Mutating a minibinder against an RsbT co-antagonist domain

The target is the RsbT co-antagonist protein RsbRD N-terminal domain-containing protein from Desulfonauticus.

Target sequence: MKFYSLLKEKKKSILNEWFDDLLSSYPEESAQFFRSNPNQFTNPVGNTFRLNLEKIFDELLCEKCSEKLPEYVDGIVRIRSLQSFAPSMALIFVFSLKKVVWQNLRSEIKKYNLYEEYYTFVNKLDELIGLAFDLYMQCREQIWSQKANYMNSRVHKLLERAGLIKEVGEL

Starting binder: MLSEKSRKKLKSKIHITRMSLIAFYLEFSREIKEAIKRVKEEFPEDDEEGKEIIEILEELKEIFFGEFRDLIDDLQDMEKKLS

A model of the two together, with the target as the first chain:
Amino acid sequence: MKFYSLLKEKKKSILNEWFDDLLSSYPEESAQFFRSNPNQFTNPVGNTFRLNLEKIFDELLCEKCSEKLPEYVDGIVRIRSLQSFAPSMALIFVFSLKKVVWQNLRSEIKKYNLYEEYYTFVNKLDELIGLAFDLYMQCREQIWSQKANYMNSRVHKLLERAGLIKEVGEL
Amino acid sequence: MLSEKSRKKLKSKIHITRMSLIAFYLEFSREIKEAIKRVKEEFPEDDEEGKEIIEILEELKEIFFGEFRDLIDDLQDMEKKLS
Repeated sequence: MKFYSLLKEKKKSILNEWFDDLLSSYPEESAQFFRSNPNQFTNPVGNTFRLNLEKIFDELLCEKCSEKLPEYVDGIVRIRSLQSFAPSMALIFVFSLKKVVWQNLRSEIKKYNLYEEYYTFVNKLDELIGLAFDLYMQCREQIWSQKANYMNSRVHKLLERAGLIKEVGEL
Repeated sequence: MLSEKSRKKLKSKIHITRMSLIAFYLEFSREIKEAIKRVKEEFPEDDEEGKEIIEILEELKEIFFGEFRDLIDDLQDMEKKLS
């Protein structure tokens, strides 16, 4: 109760720092572009990150997360999967929220003795990592399935050119 | 950083995923090797078209398996860090 009131009070600061930590995975020029432009048409990636981080944070403030939480996580993880980040790097942003919350609230946690609440919040974040991993791997598997299908089609055309696919009579 | 319960659960997910990817990798490797074998059986060794087909199949194998090996290795590293 007190802890979640402090999270709400610090929400803007936490989200800005969390967004900056997410962007640290990118070259400085890309990070600056994603950070600086609020226009969804010209900067869809940066705006998608901001929107979904806020939605995830708001879900974490509720005692029971909604059925939409996977959608918000997917909105970030899908982009990072398409950008070919390794799983550990694509998911590191979930871990960074623990640090960001500590940095914003450490004085209040000490003053009001909120260590148990902070650790309960951290454990809540741990379930999010499993969800993010599943969504990342689903996207990567789809990409590789598409590549495999293309390569199988290429192999089929090569074997047809070689005359090795006569048995079917069709392509 | 992670609770013990969450760490064990994530480690198990990663392990199962890595085993599935290894199985897929091995099956696809076998299929490409069979395709190469069939081309070698149907073309004379000096046939330029047969050589081209085999070269493309070898390139496909190298590109595809390189990406798979990198992912499998990263997942293995993550499993070690969660132990």

Every structure and every change in binding described here is predicted, not measured.

Q: The first step makes S3N and D74Q in the binder. What is the verdict: tighter, looser, or the same predicted binding?

A: Tighter, by prediction, and this becomes the incumbent, the best design so far. The binder's loop residue Ser3 only grazes the target's Asn123 and Asp126, whereas Asn3 hydrogen-bonds to both. In helix 2, Gln74 gives up Asp74's hydrogen bonds to the target's Ser88 and rests against Ala86 and Pro87. Either mutation could account for the gain.

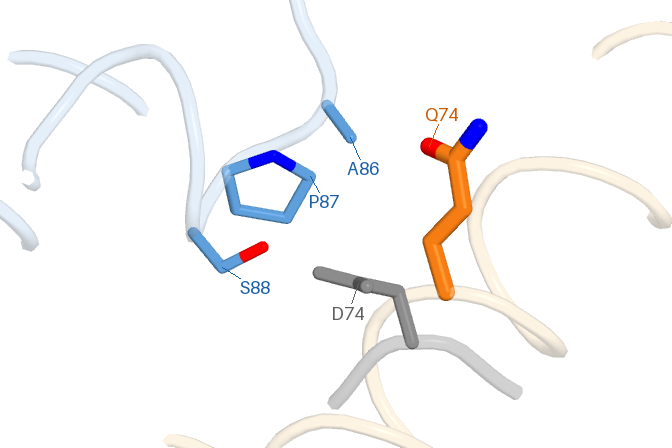
D74Q beside the target's Ala86, Pro87 and Ser88, with the old side chain gray, the new one orange and target residues blue. Throughout, dashed lines are the polar contacts of just the one model drawn; the text goes by what most predictions agree on, which may be fewer bonds.

Q: After S6L, how well is the binder expected to bind?

A: Probably less well, so the incumbent stays. Ser6, in binder helix 1, lies against the target's Asp126. The variant has no reliable placement, but a larger, greasy leucine plausibly sits poorly beside that carboxylate.

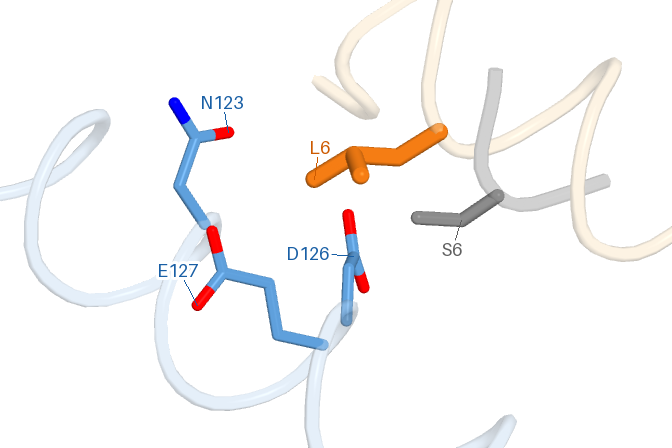
S6L near the target's Asn123, Asp126 and Glu127.

Q: Would E42R, F43I and L75H together make a stronger or a weaker candidate?

A: Much weaker, the prediction says, and all are dropped. In the incumbent, Glu42 meets the target's Leu164, Phe43 its Ala162, and Leu75 its Pro87 and Phe133. The variant cannot be placed with confidence. Polar histidine on a nonpolar patch is one suspect, though the mutations cannot be separated.

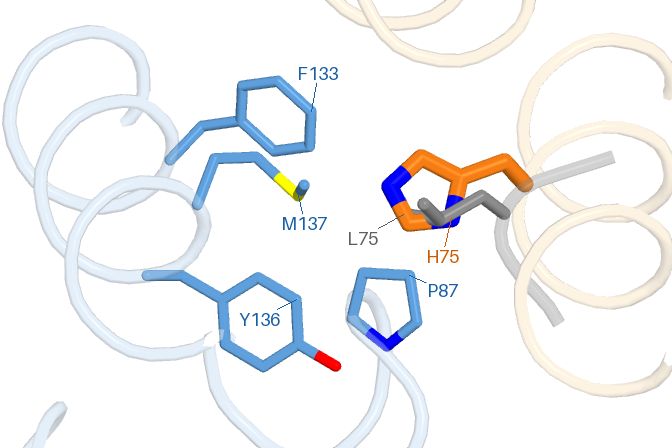
L75H with the target's Pro87, Phe133, Tyr136 and Met137.

Q: What is the verdict on L71F with M78F: tighter, looser, or the same?

A: Tighter in the model, and both are kept. In binder helix 2, Leu71 touches the target's Pro87, Met137 and Trp144, while Phe71 lies against Tyr136, Met137 and Arg140. Phe78 retains methionine's contacts with the target's Pro87 and Ser88 and adds Leu91. Broad rings may cover this largely nonpolar surface more fully.

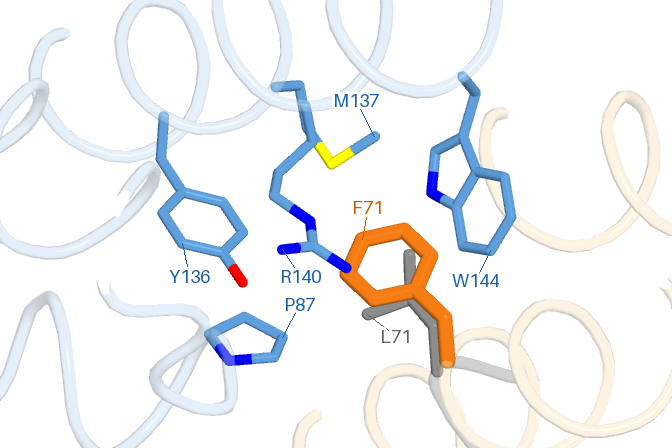
L71F among the target's Pro87, Tyr136, Met137, Arg140 and Trp144.

Q: How well does the binder do after F28L and R38L?

A: Its predicted binding is far poorer, and the incumbent stands. Both sites lie in binder helix 1. Phe28 rests on the target's Met151, and Arg38 lies against the target's Leu164, hydrogen-bonding to its backbone. Leucines offer neither ring nor side-chain hydrogen bond, but without a trustworthy structure we cannot say whether either loss matters.

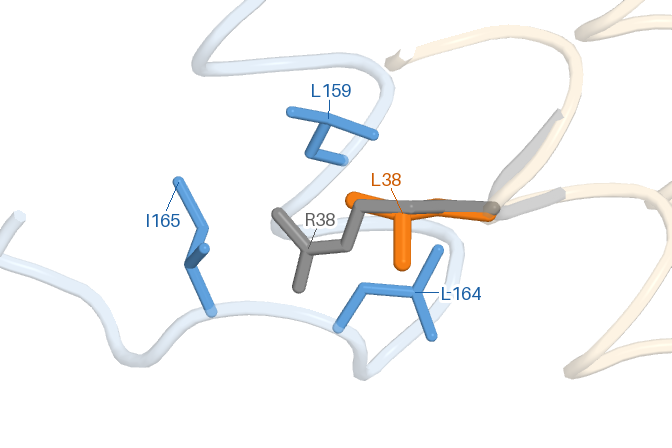
R38L, overlaid on the earlier design's pose, near the target's Leu159, Leu164 and Ile165.

Q: Is the I14E, I53E variant a stronger or a weaker candidate?

A: Far weaker, the model suggests, so it is discarded. The binder's Ile14 sits against the target's Phe133, and its Ile53 against Leu158, Arg161 and Ala162. No dependable arrangement emerges for the variant. Burying charge against hydrophobic side chains is costly, which may explain the loss at either site or both.

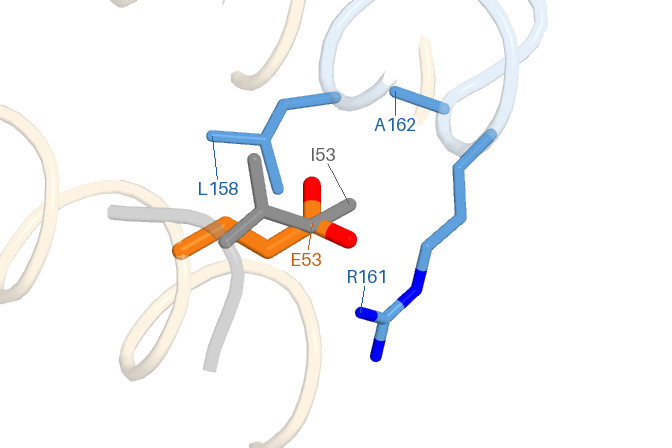
I53E, superimposed on the earlier design's pose, with the target's Leu158, Arg161 and Ala162.

Q: Does F78Q alone make binding tighter, looser, or the same?

A: Looser, as computed, and Phe78 stays. The binder's ring spans the target's Pro87, Ser88 and Leu91, while glutamine reaches only Ser88. This single mutation suggests that covering the nonpolar proline and leucine is worth something.

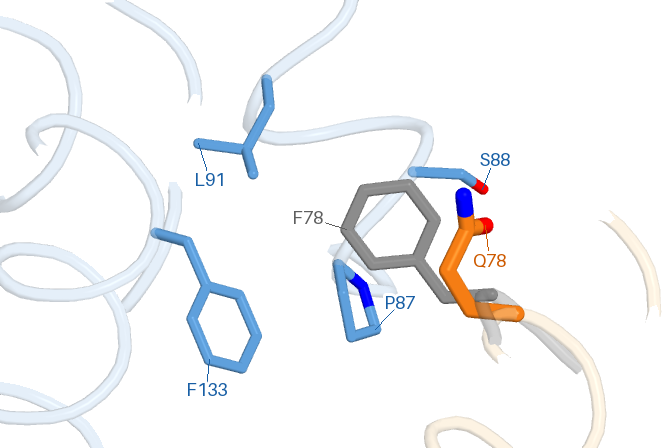
F78Q beside the target's Pro87, Ser88, Leu91 and Phe133.

Q: With F28M, E67K and F78L, how well should the binder bind?

A: Probably far less well, and none is carried forward. The binder loses the rings that meet the target's Met151 and its Pro87 patch. It also loses Glu67, which touches the target's Trp144 and forms a salt bridge with Lys147. A lysine there could repel Lys147, but the variant's position is too uncertain to single out a cause.

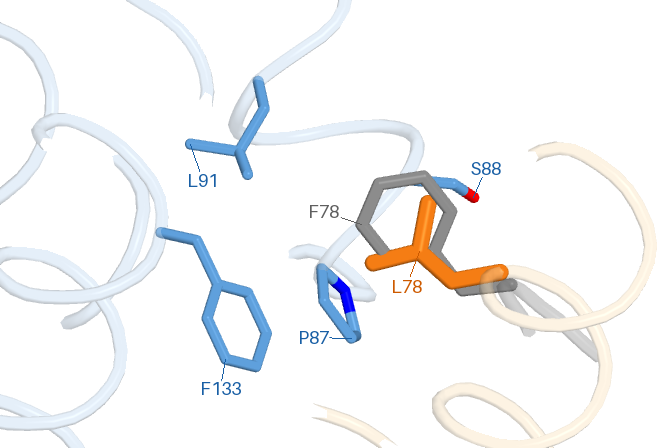
F78L, laid onto the earlier design's pose, with the target's Pro87, Ser88, Leu91 and Phe133.

Q: Do L21V and L75I give a stronger or a weaker candidate?

A: Neither; it seems equivalent in the model, so the incumbent remains. The binder's Leu21 only brushes the target's Met137, and Leu75 meets Pro87 and Phe133. Neither replacement keeps a consistent contact. New contacts elsewhere, including binder Phe24 with target Trp144 and binder Ile32 with target Val155, may compensate.

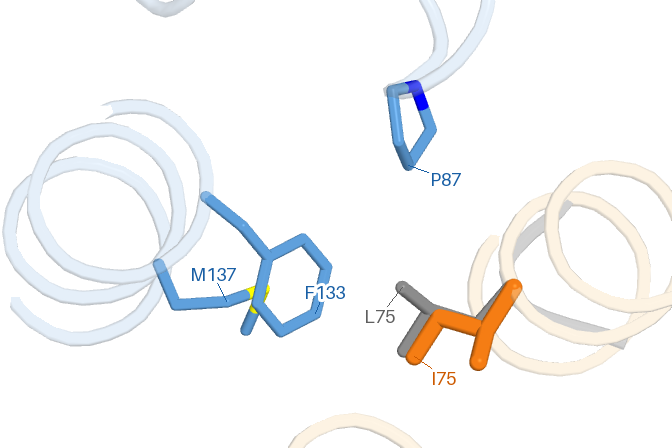
L75I near the target's Pro87, Phe133 and Met137.

Q: And the verdict on L2M: tighter, looser, or the same?

A: Predicted tighter, and Met2 joins the incumbent. In the binder's opening loop, leucine and methionine both touch the target's Phe95, Asp126 and Ile129, so the contacts do not explain the gain. Perhaps the flexible, unbranched chain settles in more comfortably.

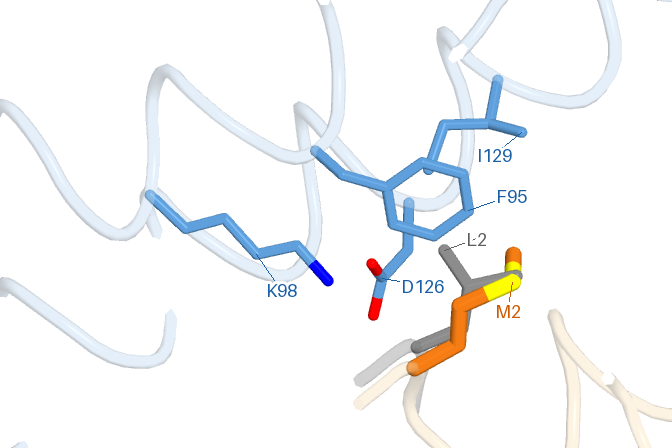
L2M among the target's Phe95, Lys98, Asp126 and Ile129.

Q: After F28D and F71L, how well does the binder bind?

A: Much less well, by prediction, and both are rejected. The binder's Phe28 lies against the target's Met151 and Asn152, where Asp28 makes no lasting contact. Leu71, the original residue, regains the target's Pro87 but loses Tyr136 and Arg140. The salt bridge from binder Glu52 to target Arg161 also disappears. Lost packing and a charge near Met151 may both contribute.

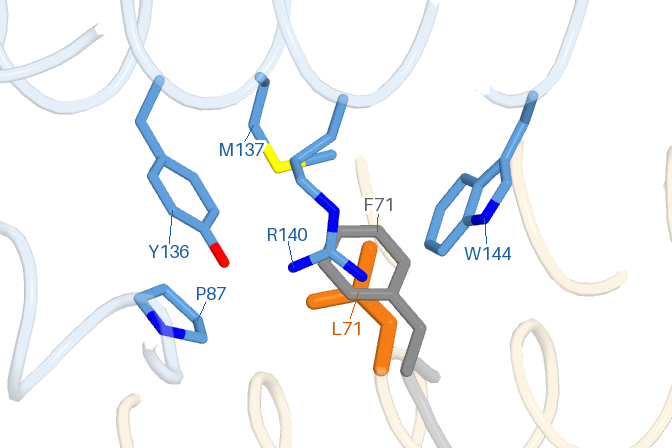
F71L with the target's Pro87, Tyr136, Met137, Arg140 and Trp144.

Q: Would M2F make a stronger or a weaker candidate?

A: Weaker, it seems from the prediction, so Met2 is retained. Phenylalanine meets the same target residues, Phe95, Asp126 and Ile129, while the distant binder Phe71 loses touch with target Trp144. Since methionine outdoes both leucine and phenylalanine, shape and flexibility may matter more here than bulk.

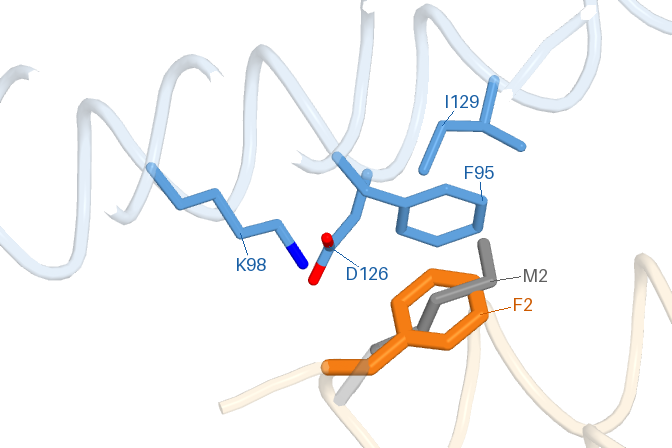
M2F beside the target's Phe95, Lys98, Asp126 and Ile129.

Q: Give a verdict on K81Q: tighter, looser, or the same?

A: Tighter, as modelled, and it is kept. Lys81, in binder helix 2, hydrogen-bonds to the target's Ser88, whereas Gln81 hardly reaches it. The contacts leave the improvement unexplained, but that hydrogen bond appears dispensable.

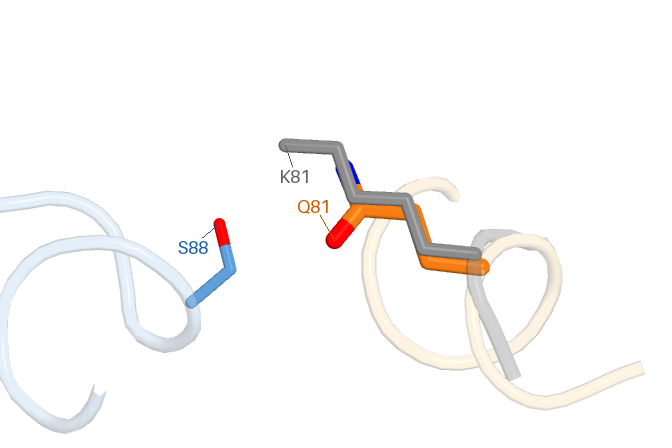
K81Q next to the target's Ser88.

Q: How well is the binder expected to bind after F28N and I32L?

A: Probably about as well as before, and the incumbent is unchanged. The binder's Phe28 covers the target's Ala148, Met151 and Asn152, while Asn28 merely skims Asn152. Leu32 trades Ile32's contact with target Met151 for Val155, and binder Phe65 picks up Met151. So the ring at 28 is not indispensable, at least alongside Leu32, and its loss need not explain the earlier setbacks.

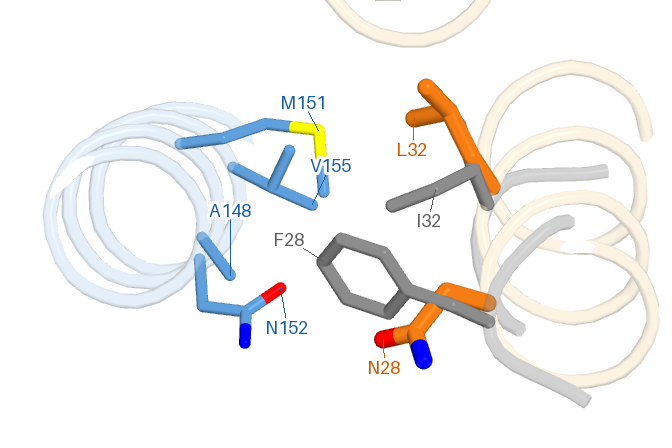
F28N and I32L with the target's Ala148, Met151, Asn152 and Val155.

Q: Is a variant with S20R, R38M and E42K a stronger or a weaker candidate?

A: Stronger, the prediction indicates, and all are adopted. In binder helix 1, Ser20 has no stable partner, but Arg20 forms a salt bridge with the target's Glu141. Met38 still rests on the target's Leu164, without arginine's hydrogen bond. Lys42 keeps Glu42's contact with Leu164, and adds packing on the target's Ala162 and hydrogen bonds to the backbone of Ala162 and Gly163. Credit cannot be divided, especially as Leu38 and Arg42 appeared in combinations that fared poorly.

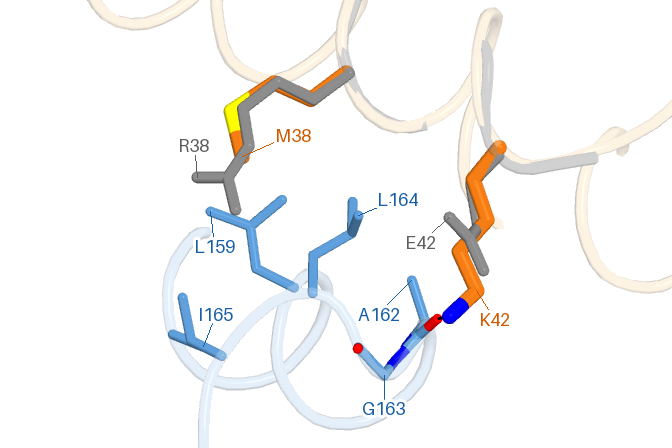
E42K and R38M near the target's Leu159, Ala162, Gly163, Leu164 and Ile165.

That step gives the best design overall, with a confidently modelled interface and far better predicted binding than the start. It carries L2M, S3N, S20R, R38M, E42K, L71F, D74Q, M78F and K81Q.

Final binder: MMNEKSRKKLKSKIHITRMRLIAFYLEFSREIKEAIKMVKEKFPEDDEEGKEIIEILEELKEIFFGEFRDFIDQLQDFEKQLS

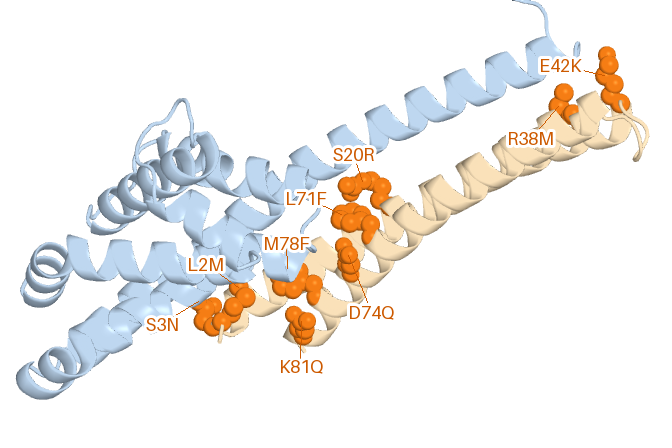
The whole final complex, with the target pale blue, the binder pale orange and side chains that differ from the start as orange spheres.

What does this target want? The predictions favor broad nonpolar coverage. That means aromatic rings at binder positions 71 and 78, the first over the target's Tyr136, Met137, Arg140 and Trp144, the second over Pro87 and Leu91. They favor flexible methionine at binder position 2 against the target's Phe95 and Ile129, and keeping binder Ile14 and Ile53 against target Phe133 and Leu158.

Around that core, the favored design matches charges, pairing binder Lys13, Arg20 and Glu67 with target Asp134, Glu141 and Lys147, and binder Glu49 and Glu52 with target Arg161. Binder Asn3 and Lys42 supply hydrogen bonds at either end, though none of these polar contacts is tested alone. Hydrogen bonds to the target's Ser88 seem unnecessary.

The predictions argue against leucine at binder position 6, phenylalanine at 2 and glutamine at 78. Less certainly, because the evidence comes from combined mutations, they discourage acidic side chains on the nonpolar contacts and a positive charge facing the target's Lys147.